The target was a bacterial HEAT repeat domain-containing protein.

Target sequence: MVFNLLKNESASQRIQAVNYSEELSSPDSEIIEALINTLNSDKSTNVRLAAVYSLARFKTNNKVKNAFIETLNKQDDPMIQIVIINILVEMEEVKAVDELQDLLRNKDLNEQVKKQAEMGVEVLS

Starting nanobody, numbered sequentially like the target: QVQLVESGGGLVQPGRSLRLSCAASGYPFSLNGYAWYRQAPGKQRELVASILVLGTTKYADSVKGRFTISRDNGKNTVYLQMNSLKPEDTAVYYCNVLYLDYWGQGTQVTVSS

Predicted starting complex, target first:
């Protein structure tokens, strides 16, 4: 059910699918993997942002932490980049430092994303 | 661009309560953590409470159990509920976008009999 809705042509229906997955008390690894795929590949920024907040509930899950680190340089929207940086800082994820430094090498980086990434390196180091 | 406006300060007697509000604008509210700091005359500014983007809270030891930070993403507002106020809580209270140099102008809280 949720997997089919995550493939719906409508972004608003895909957001509803993400929201339904949040109502599950014990989502299995298949749901987490589907949300990670949505984060990495959904064309809609709003759907990807919904996936970020849904996945962030799993603060100690290493698959989720690694997915946030790995997606950071693949995202092109400053809002998603900023919120992921802030989540990685809240999770105290020291492994994010190298990826934040890679992000800072991008000369075309949005100025607020640059400030957040610089803060992230400082706080996590 | 980011603007923080504090309100709710005032003069109260010891043992009473106040609720401070911080209205944020100029950036998407839900993407950031926020903090309350305070500065008494002649003292350095100190962290009172913080609330992170996922809702994790931290408190100074001097206010634990008496103060509660909260946020309402629908109203772009951060709150500080201050109960059982003591004269030692007298200070200017500042709202801050956590880890960044964005500050409000402050609101005075005075606790005196």
């Amino acid at each position: 059910m949720v997997f089919n809705l995550l493939k719906n042509e409508s972004a608003s229906q895909r957001i509803q699918a993400v929201n339904y997955s949040e109502e599950l008390s014990s989502p299995d690894s298949e749901i987490i993997e589907a949300l990670i795929n949505t984060l990495n590949s959904d064309k809609s920024t709003n759907v990807r942002l919904a996936a970020v907040y849904s996945l962030a509930r799993f603060k100690t899950n290493n698959k989720v932490k690694n997915a946030f680190i790995e997606t950071l340089n693949k995202q092109d929207d400053p809002m998603i980049q900023i919120v992921i940086i802030n989540i990685l800082v809240e999770m105290e994820e020291v492994k994010a430092v190298d990826e934040l430094q890679d992000l800072l090498r991008n000369k075309d980086l949005n100025e607020q994303v640059k400030k957040q990434a610089e803060m992230g390196v400082e706080v996590l180091s | 661009q980011v603007q923080l406006v504090e309100s709710g300060g005032g003069l109260v007697q010891p043992g009473r309560s106040l609720r401070l509000s911080c209205a944020a604008s100029g950036y998407p509210f839900s993407l950031n953590g926020y903090a309350w700091y305070r500065q008494a005359p002649g003292k350095q500014r100190e962290l009172v409470a913080s609330i992170l983007v996922l809702g994790t809270t931290k408190y100074a030891d001097s206010v634990k159990g008496r103060f509660t930070i909260s946020r309402d993403n629908g109203k772009n507002t951060v709150y500080l509920q201050m109960n059982s106020l003591k004269p030692e809580d007298t200070a200017v209270y500042y709202c801050n976008v956590l880890y960044l140099d964005y500050w409000g102008q402050g609101t005075q809280v005075t606790v005196s009999s």

All structures here were generated by modelling, and every effect on binding was predicted from them, not measured.

## Mutant 1: Y99A

Y99A brought a large predicted loss of binding. In the starting design, our first incumbent, Tyr99 of the nanobody's CDR3 loop lay against the target's Val89, Met119 and Val123. With alanine there, no reliable binding pose emerged. A methyl group presumably could not cover the hydrophobic patch that the ring had covered.

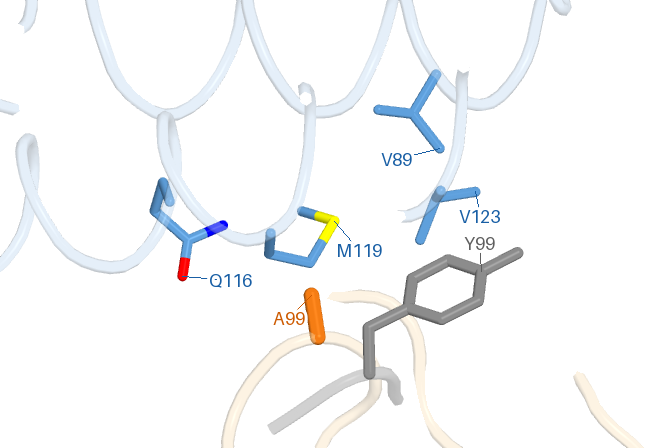
Y99A laid onto the incumbent's pose, with the old side chain in gray, the new one in orange, and target residues Val89, Gln116, Met119 and Val123 in blue. Throughout, dashed lines are the polar contacts of just the one model drawn; the text follows the consensus of the predictions, so the two can differ.

## Mutant 2: L54F

In CDR2, L54F was predicted to impair binding severely. Leu54 had nestled among the target's Ala56, Lys59, Ile87 and Glu90, with its backbone hydrogen-bonded to Glu90. The mutant could not be placed with confidence. Phenylalanine is hydrophobic too, so the likely trouble was the size and shape of its rigid ring.

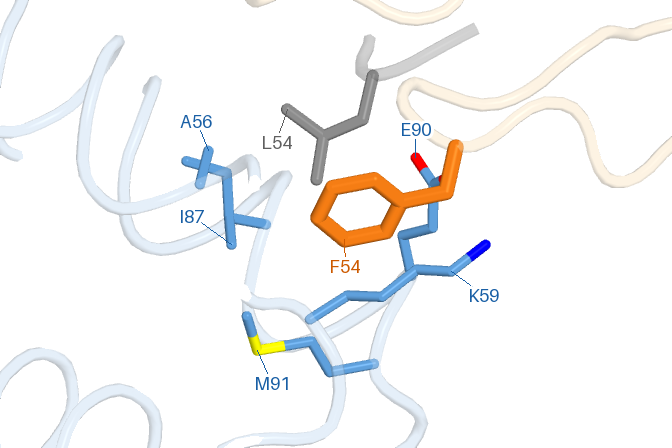
L54F beside target residues Ala56, Lys59, Ile87, Glu90 and Met91.

## Mutant 3: G55E

G55E left predicted binding essentially unchanged, and the incumbent stayed. Gly55 in CDR2 only grazed the target's Glu90, and the glutamate did the same, apparently escaping serious charge repulsion. Elsewhere, the nanobody's Tyr102 gained contact with target Gln112, while its Val53 lost contact with target Ile87.

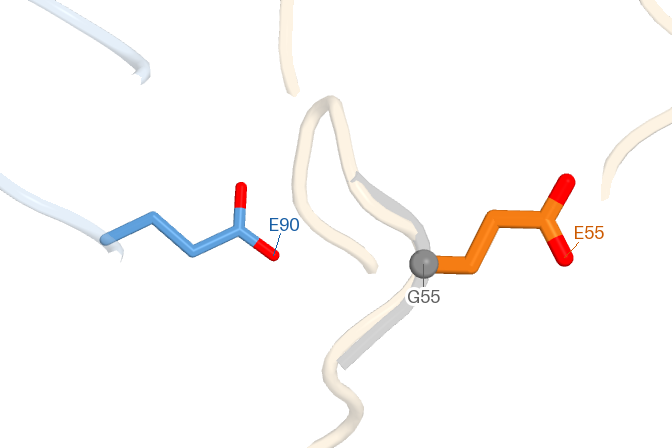
G55E near the target's Glu90.

## Mutant 4: Y99K

A predicted loss followed from Y99K. The tyrosine's contacts with the target's Val89, Met119 and Val123 gave way to an uncertain pose. Lysine has a long carbon chain, but it is narrow and ends in a charge, probably a poor substitute for a broad ring on this greasy surface.

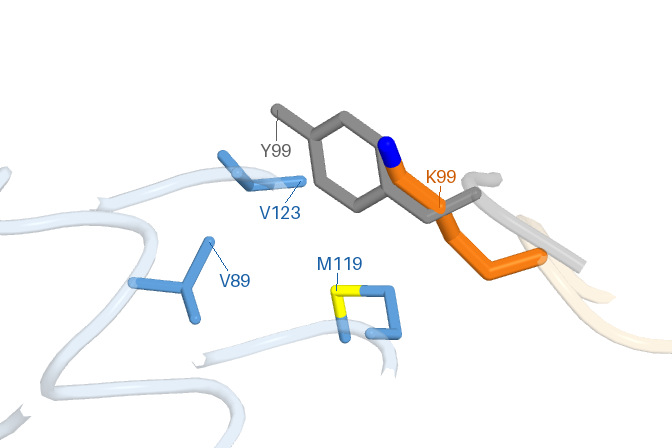
Y99K with target residues Val89, Met119 and Val123.

## Mutant 5: L54K

For L54K, the predicted loss was large. Leucine had fitted against the target's Ala56, Lys59, Ile87 and Glu90, whereas lysine yielded no dependable pose. One might imagine a salt bridge to Glu90, but the cost of putting a charge against Ala56 and Ile87 plausibly mattered more.

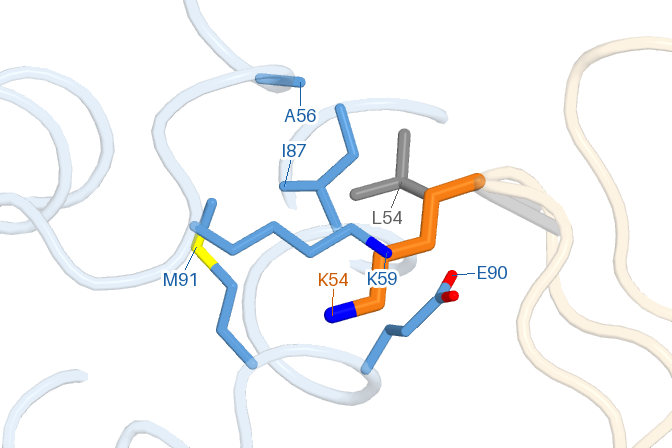
L54K superposed on the incumbent's pose, with target residues Ala56, Lys59, Ile87, Glu90 and Met91.

## Mutant 6: Y99P

Y99P was predicted to impair binding greatly. Again the pose became uncertain once the ring was gone from the target's Val89, Met119 and Val123. Proline also restricts the backbone, but alanine and lysine had fared poorly as well, so the simplest shared explanation was the missing aromatic surface.

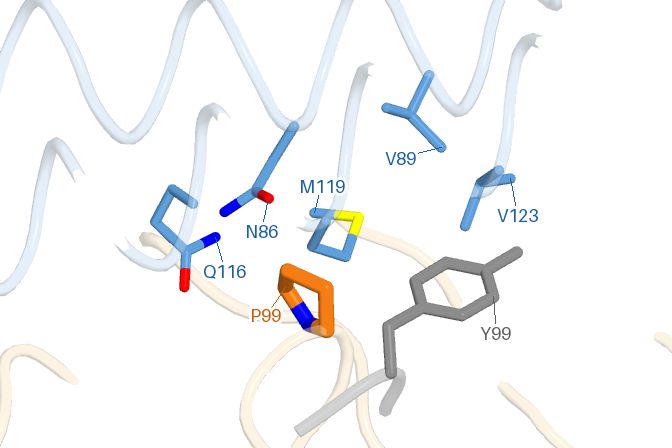
Y99P laid onto the incumbent's pose, with target residues Asn86, Val89, Gln116, Met119 and Val123.

## Mutant 7: V53E

V53E produced a steep predicted loss. The nanobody's Val53, in CDR2, had rested on the target's Asn86 and Ile87 and made a backbone hydrogen bond to Glu90. No convincing pose was found with glutamate. Its carboxylate would probably have been partly buried, and close to the like charge of Glu90.

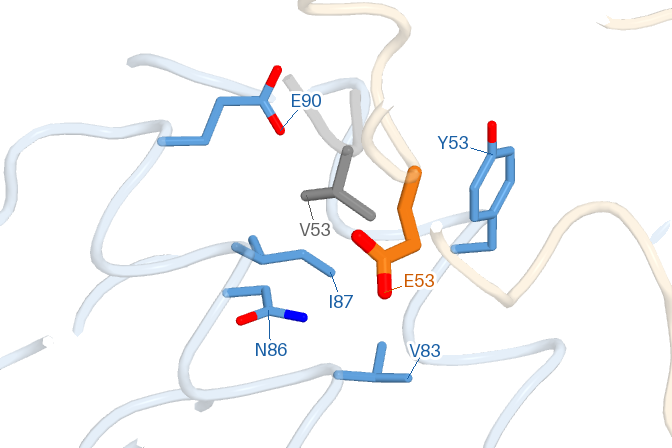
V53E among target residues Tyr53, Val83, Asn86, Ile87 and Glu90.

## Mutant 8: V53M

With V53M, the result was a predicted loss. Methionine still touched the target's Ile87, but gave up valine's contact with Asn86 and its backbone bond to Glu90. The effects reached CDR1, where Ser30 lost its backbone hydrogen bond to target Tyr53 and Leu31 lost contact with target Ile82. Together with the glutamate result, this suggested that a longer side chain here kept the loops from seating properly.

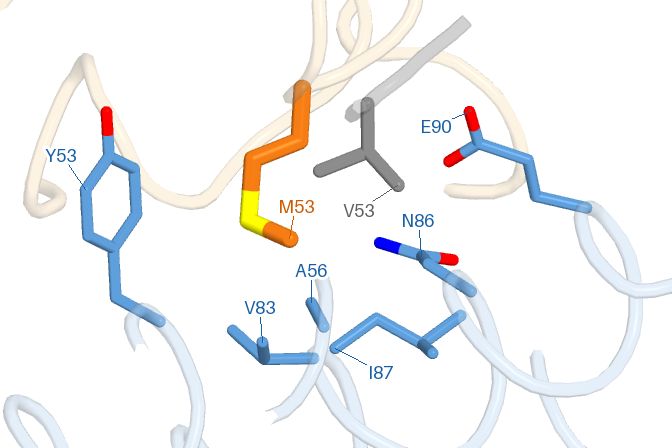
V53M with target residues Tyr53, Ala56, Val83, Asn86, Ile87 and Glu90.

## Mutant 9: L31I

L31I gave a predicted gain and became the incumbent. Like leucine, isoleucine at this CDR1 position sat against the target's Met79, Ile82 and Val83 and made a backbone hydrogen bond to Asn86. In this model it added a backbone bond to target Tyr53, although the nanobody's Tyr99 slipped away from Val123. The two side chains are isomers, so branching closer to the backbone may simply have matched this hydrophobic patch better.

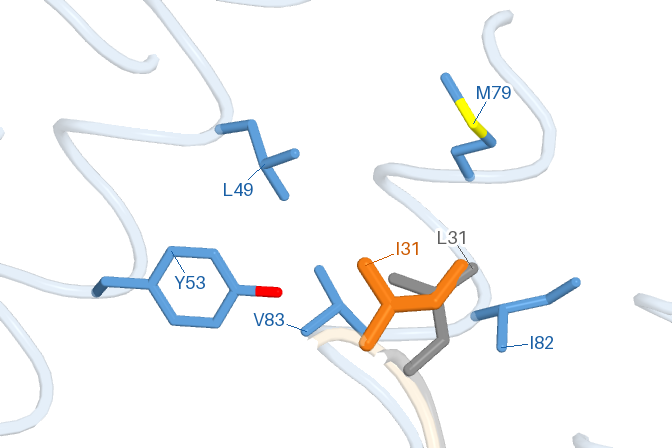
L31I against target residues Leu49, Tyr53, Met79, Ile82 and Val83.

## Mutant 10: L100Q

L100Q was predicted to improve binding, and it joined L31I in the incumbent. Leu100 in CDR3 had leaned on the target's Gln112. Glutamine kept that contact and added a hydrogen bond to Gln116. This part of the target is polar, and the gain probably came from offering it an amide that could form a bond leucine's side chain could not.

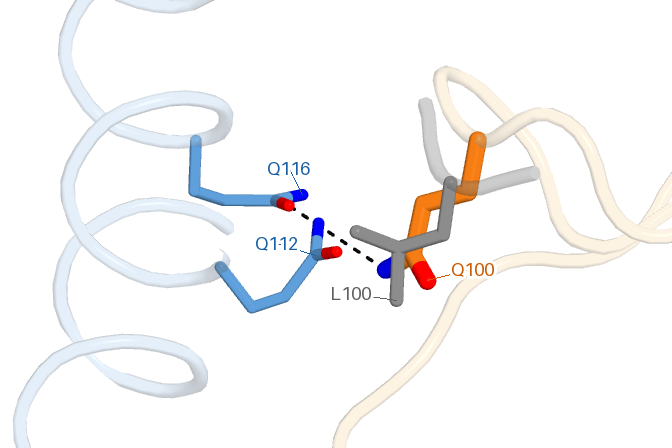
L100Q next to the target's Gln112 and Gln116.

## Mutant 11: D101E

D101E made no appreciable difference to predicted binding and was not kept. Neither aspartate nor glutamate at this CDR3 position held a lasting contact with the target. Lengthening the side chain while keeping its charge apparently brought no partner within useful reach.

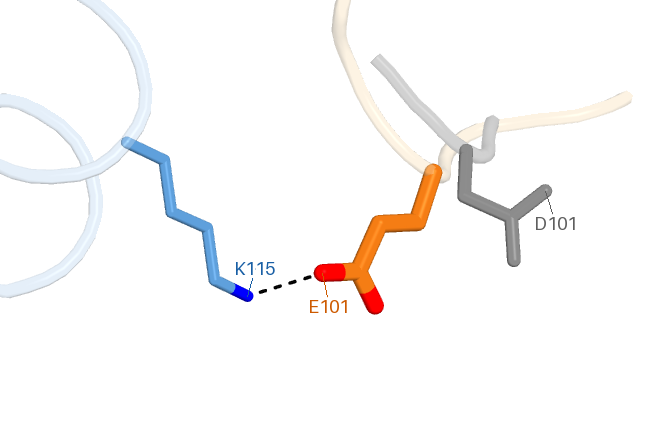
D101E with the target's Lys115.

## Mutant 12: I31E

Predicted binding suffered a large loss with I31E. Isoleucine had been seated on the target's Met79, Ile82 and Val83, with a backbone bond to Asn86, and glutamate left the pose unresolved. Burying a carboxylate on that patch would mean stripping away its water with no opposite charge in return, a likely reason for the loss.

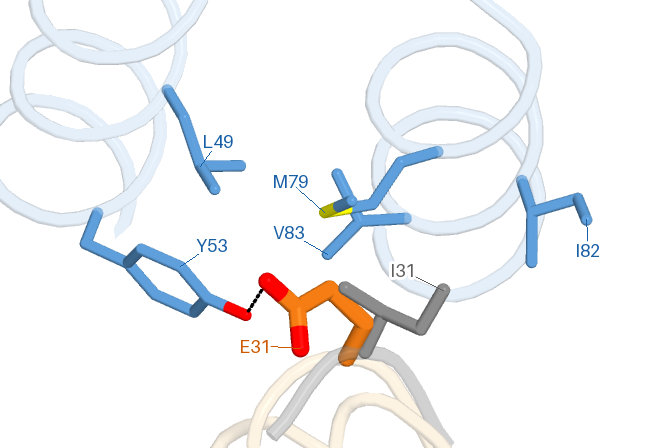
I31E among target residues Leu49, Tyr53, Met79, Ile82 and Val83.

## Mutant 13: L52A

L52A yielded a predicted gain and was carried forward with L31I and L100Q. In CDR2, both leucine and alanine touched the target's Glu90. Elsewhere, the nanobody's Tyr99 regained contact with target Val89, and Ser30 stopped packing against target Tyr53. These shifts did not clearly explain the gain, though less bulk beside Glu90 may have let the loop settle more comfortably.

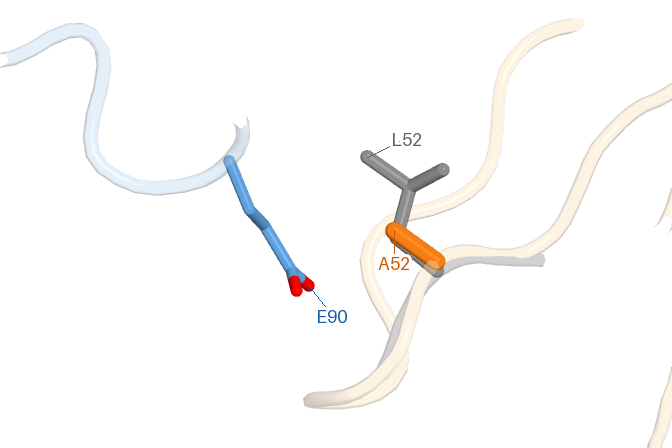
L52A beside the target's Glu90.

## Mutant 14: I31F

I31F was predicted to impair binding sharply. In the incumbent, Ile31 now reached the target's Leu49 as well as Met79, Ile82 and Val83. Phenylalanine lost Ile82 but kept the others and the backbone bond to Asn86, and it added both packing and a backbone bond with target Tyr53. The contacts alone did not account for so large a loss. Perhaps the ring was too bulky to settle where isoleucine had.

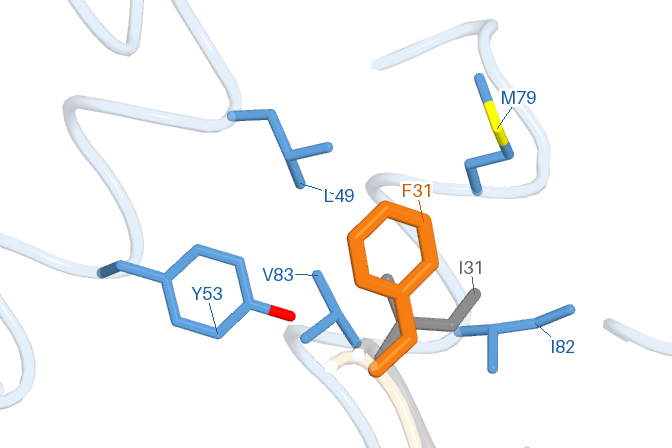
I31F with target residues Leu49, Tyr53, Met79, Ile82 and Val83.

## Mutant 15: L54K

On the updated incumbent, L54K again caused a large predicted loss. Leu54 had contacted the target's Ala56, Ile87 and Glu90, with its backbone bond to Glu90 intact, and lysine once more gave no trustworthy pose. Leu54 no longer touched target Lys59 in this background, which hinted that the problem went beyond repulsion between lysines to the loss of a snug hydrophobic fit.

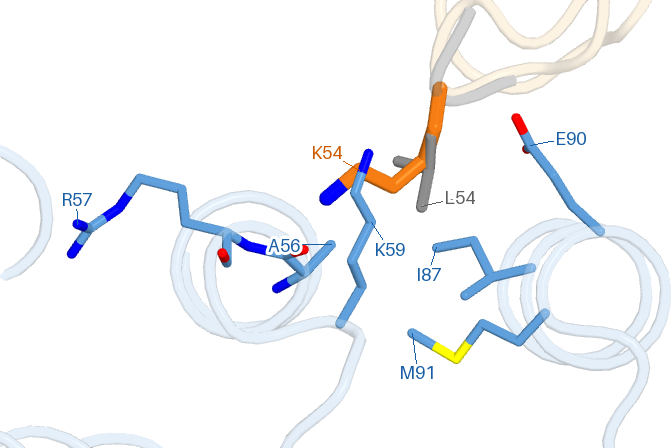
L54K overlaid on the incumbent's pose, with target residues Ala56, Arg57, Lys59, Ile87, Glu90 and Met91.

## Mutant 16: D101E

Predicted binding held level when D101E was tried in this background, so aspartate remained. As before, neither side chain engaged the target consistently, which fitted a position lying outside the working interface.

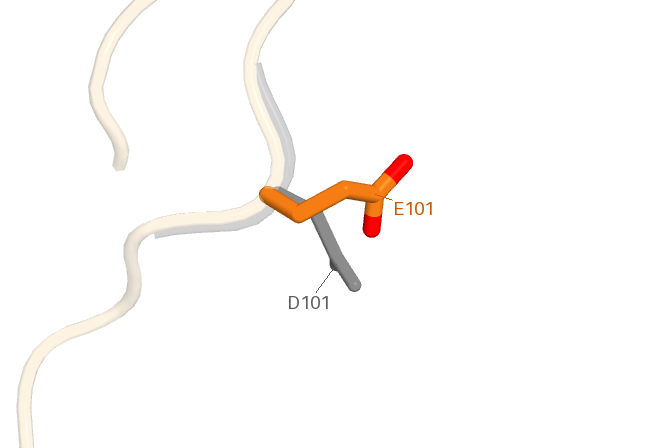
D101E, with no target residue close enough to be drawn.

## Mutant 17: I31L

I31L, a return to the original residue, led to a predicted loss, and isoleucine was retained. Leucine kept the target's Met79 and Val83 and the backbone bond to Asn86, but lacked isoleucine's contacts with Leu49 and Ile82. The nanobody's Leu54 picked up target Lys59, evidently without making up the difference. Isoleucine had now come out ahead of leucine in both backgrounds, supporting the idea that its shape suited this patch.

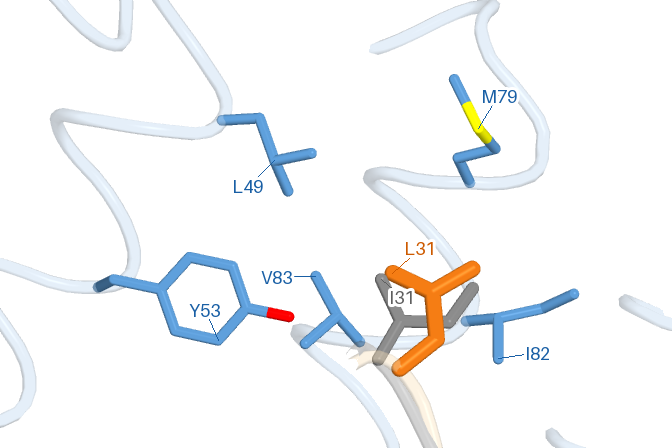
I31L against target residues Leu49, Tyr53, Met79, Ile82 and Val83.

## What the predictions favored

The best design overall was L31I+L52A+L100Q, with a large predicted gain over the start and a confidently modelled interface.

Final sequence: QVQLVESGGGLVQPGRSLRLSCAASGYPFSINGYAWYRQAPGKQRELVASIAVLGTTKYADSVKGRFTISRDNGKNTVYLQMNSLKPEDTAVYYCNVLYQDYWGQGTQVTVSS

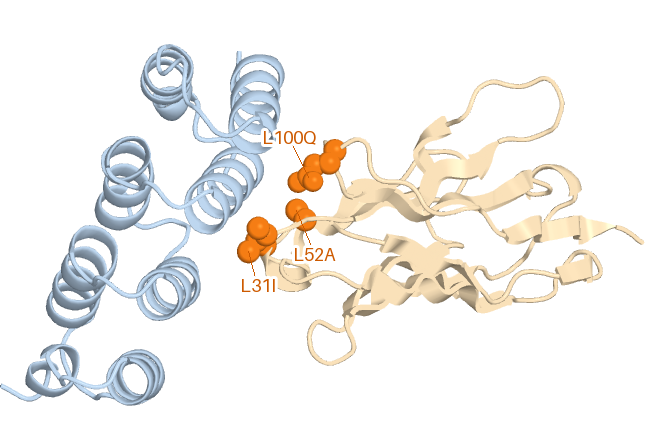
The whole final complex, with the target in pale blue, the nanobody in pale orange, and the side chains that differ from the start as orange spheres.

Against this helical surface, the predictions favored hydrophobic side chains of closely matched shape. In CDR1, that meant Ile31 on the target's Leu49, Met79, Ile82 and Val83. In CDR2, it meant a compact Val53 by target Asn86, and Leu54 against target Ala56 and Ile87. In CDR3, it meant the ring of Tyr99 over target Val89 and Met119.

Polar contacts surrounded these anchors. The target's Glu90 was hydrogen-bonded by the backbone of nanobody residues 53 to 56 and by the Thr56 side chain, and small Ala52 was preferred to leucine beside it. Ser30 bonded to target Tyr53, and the Ile31 backbone to target Asn86. At position 100, the predictions favored glutamine, facing the target's Gln112 and Gln116.

They argued against the charged residues tried at nanobody positions 31, 53, 54 and 99, against phenylalanine at 31 or 54, against a longer side chain at 53, and against giving up the ring at 99. Glutamate at 55 or 101 was tolerated but offered no predicted benefit.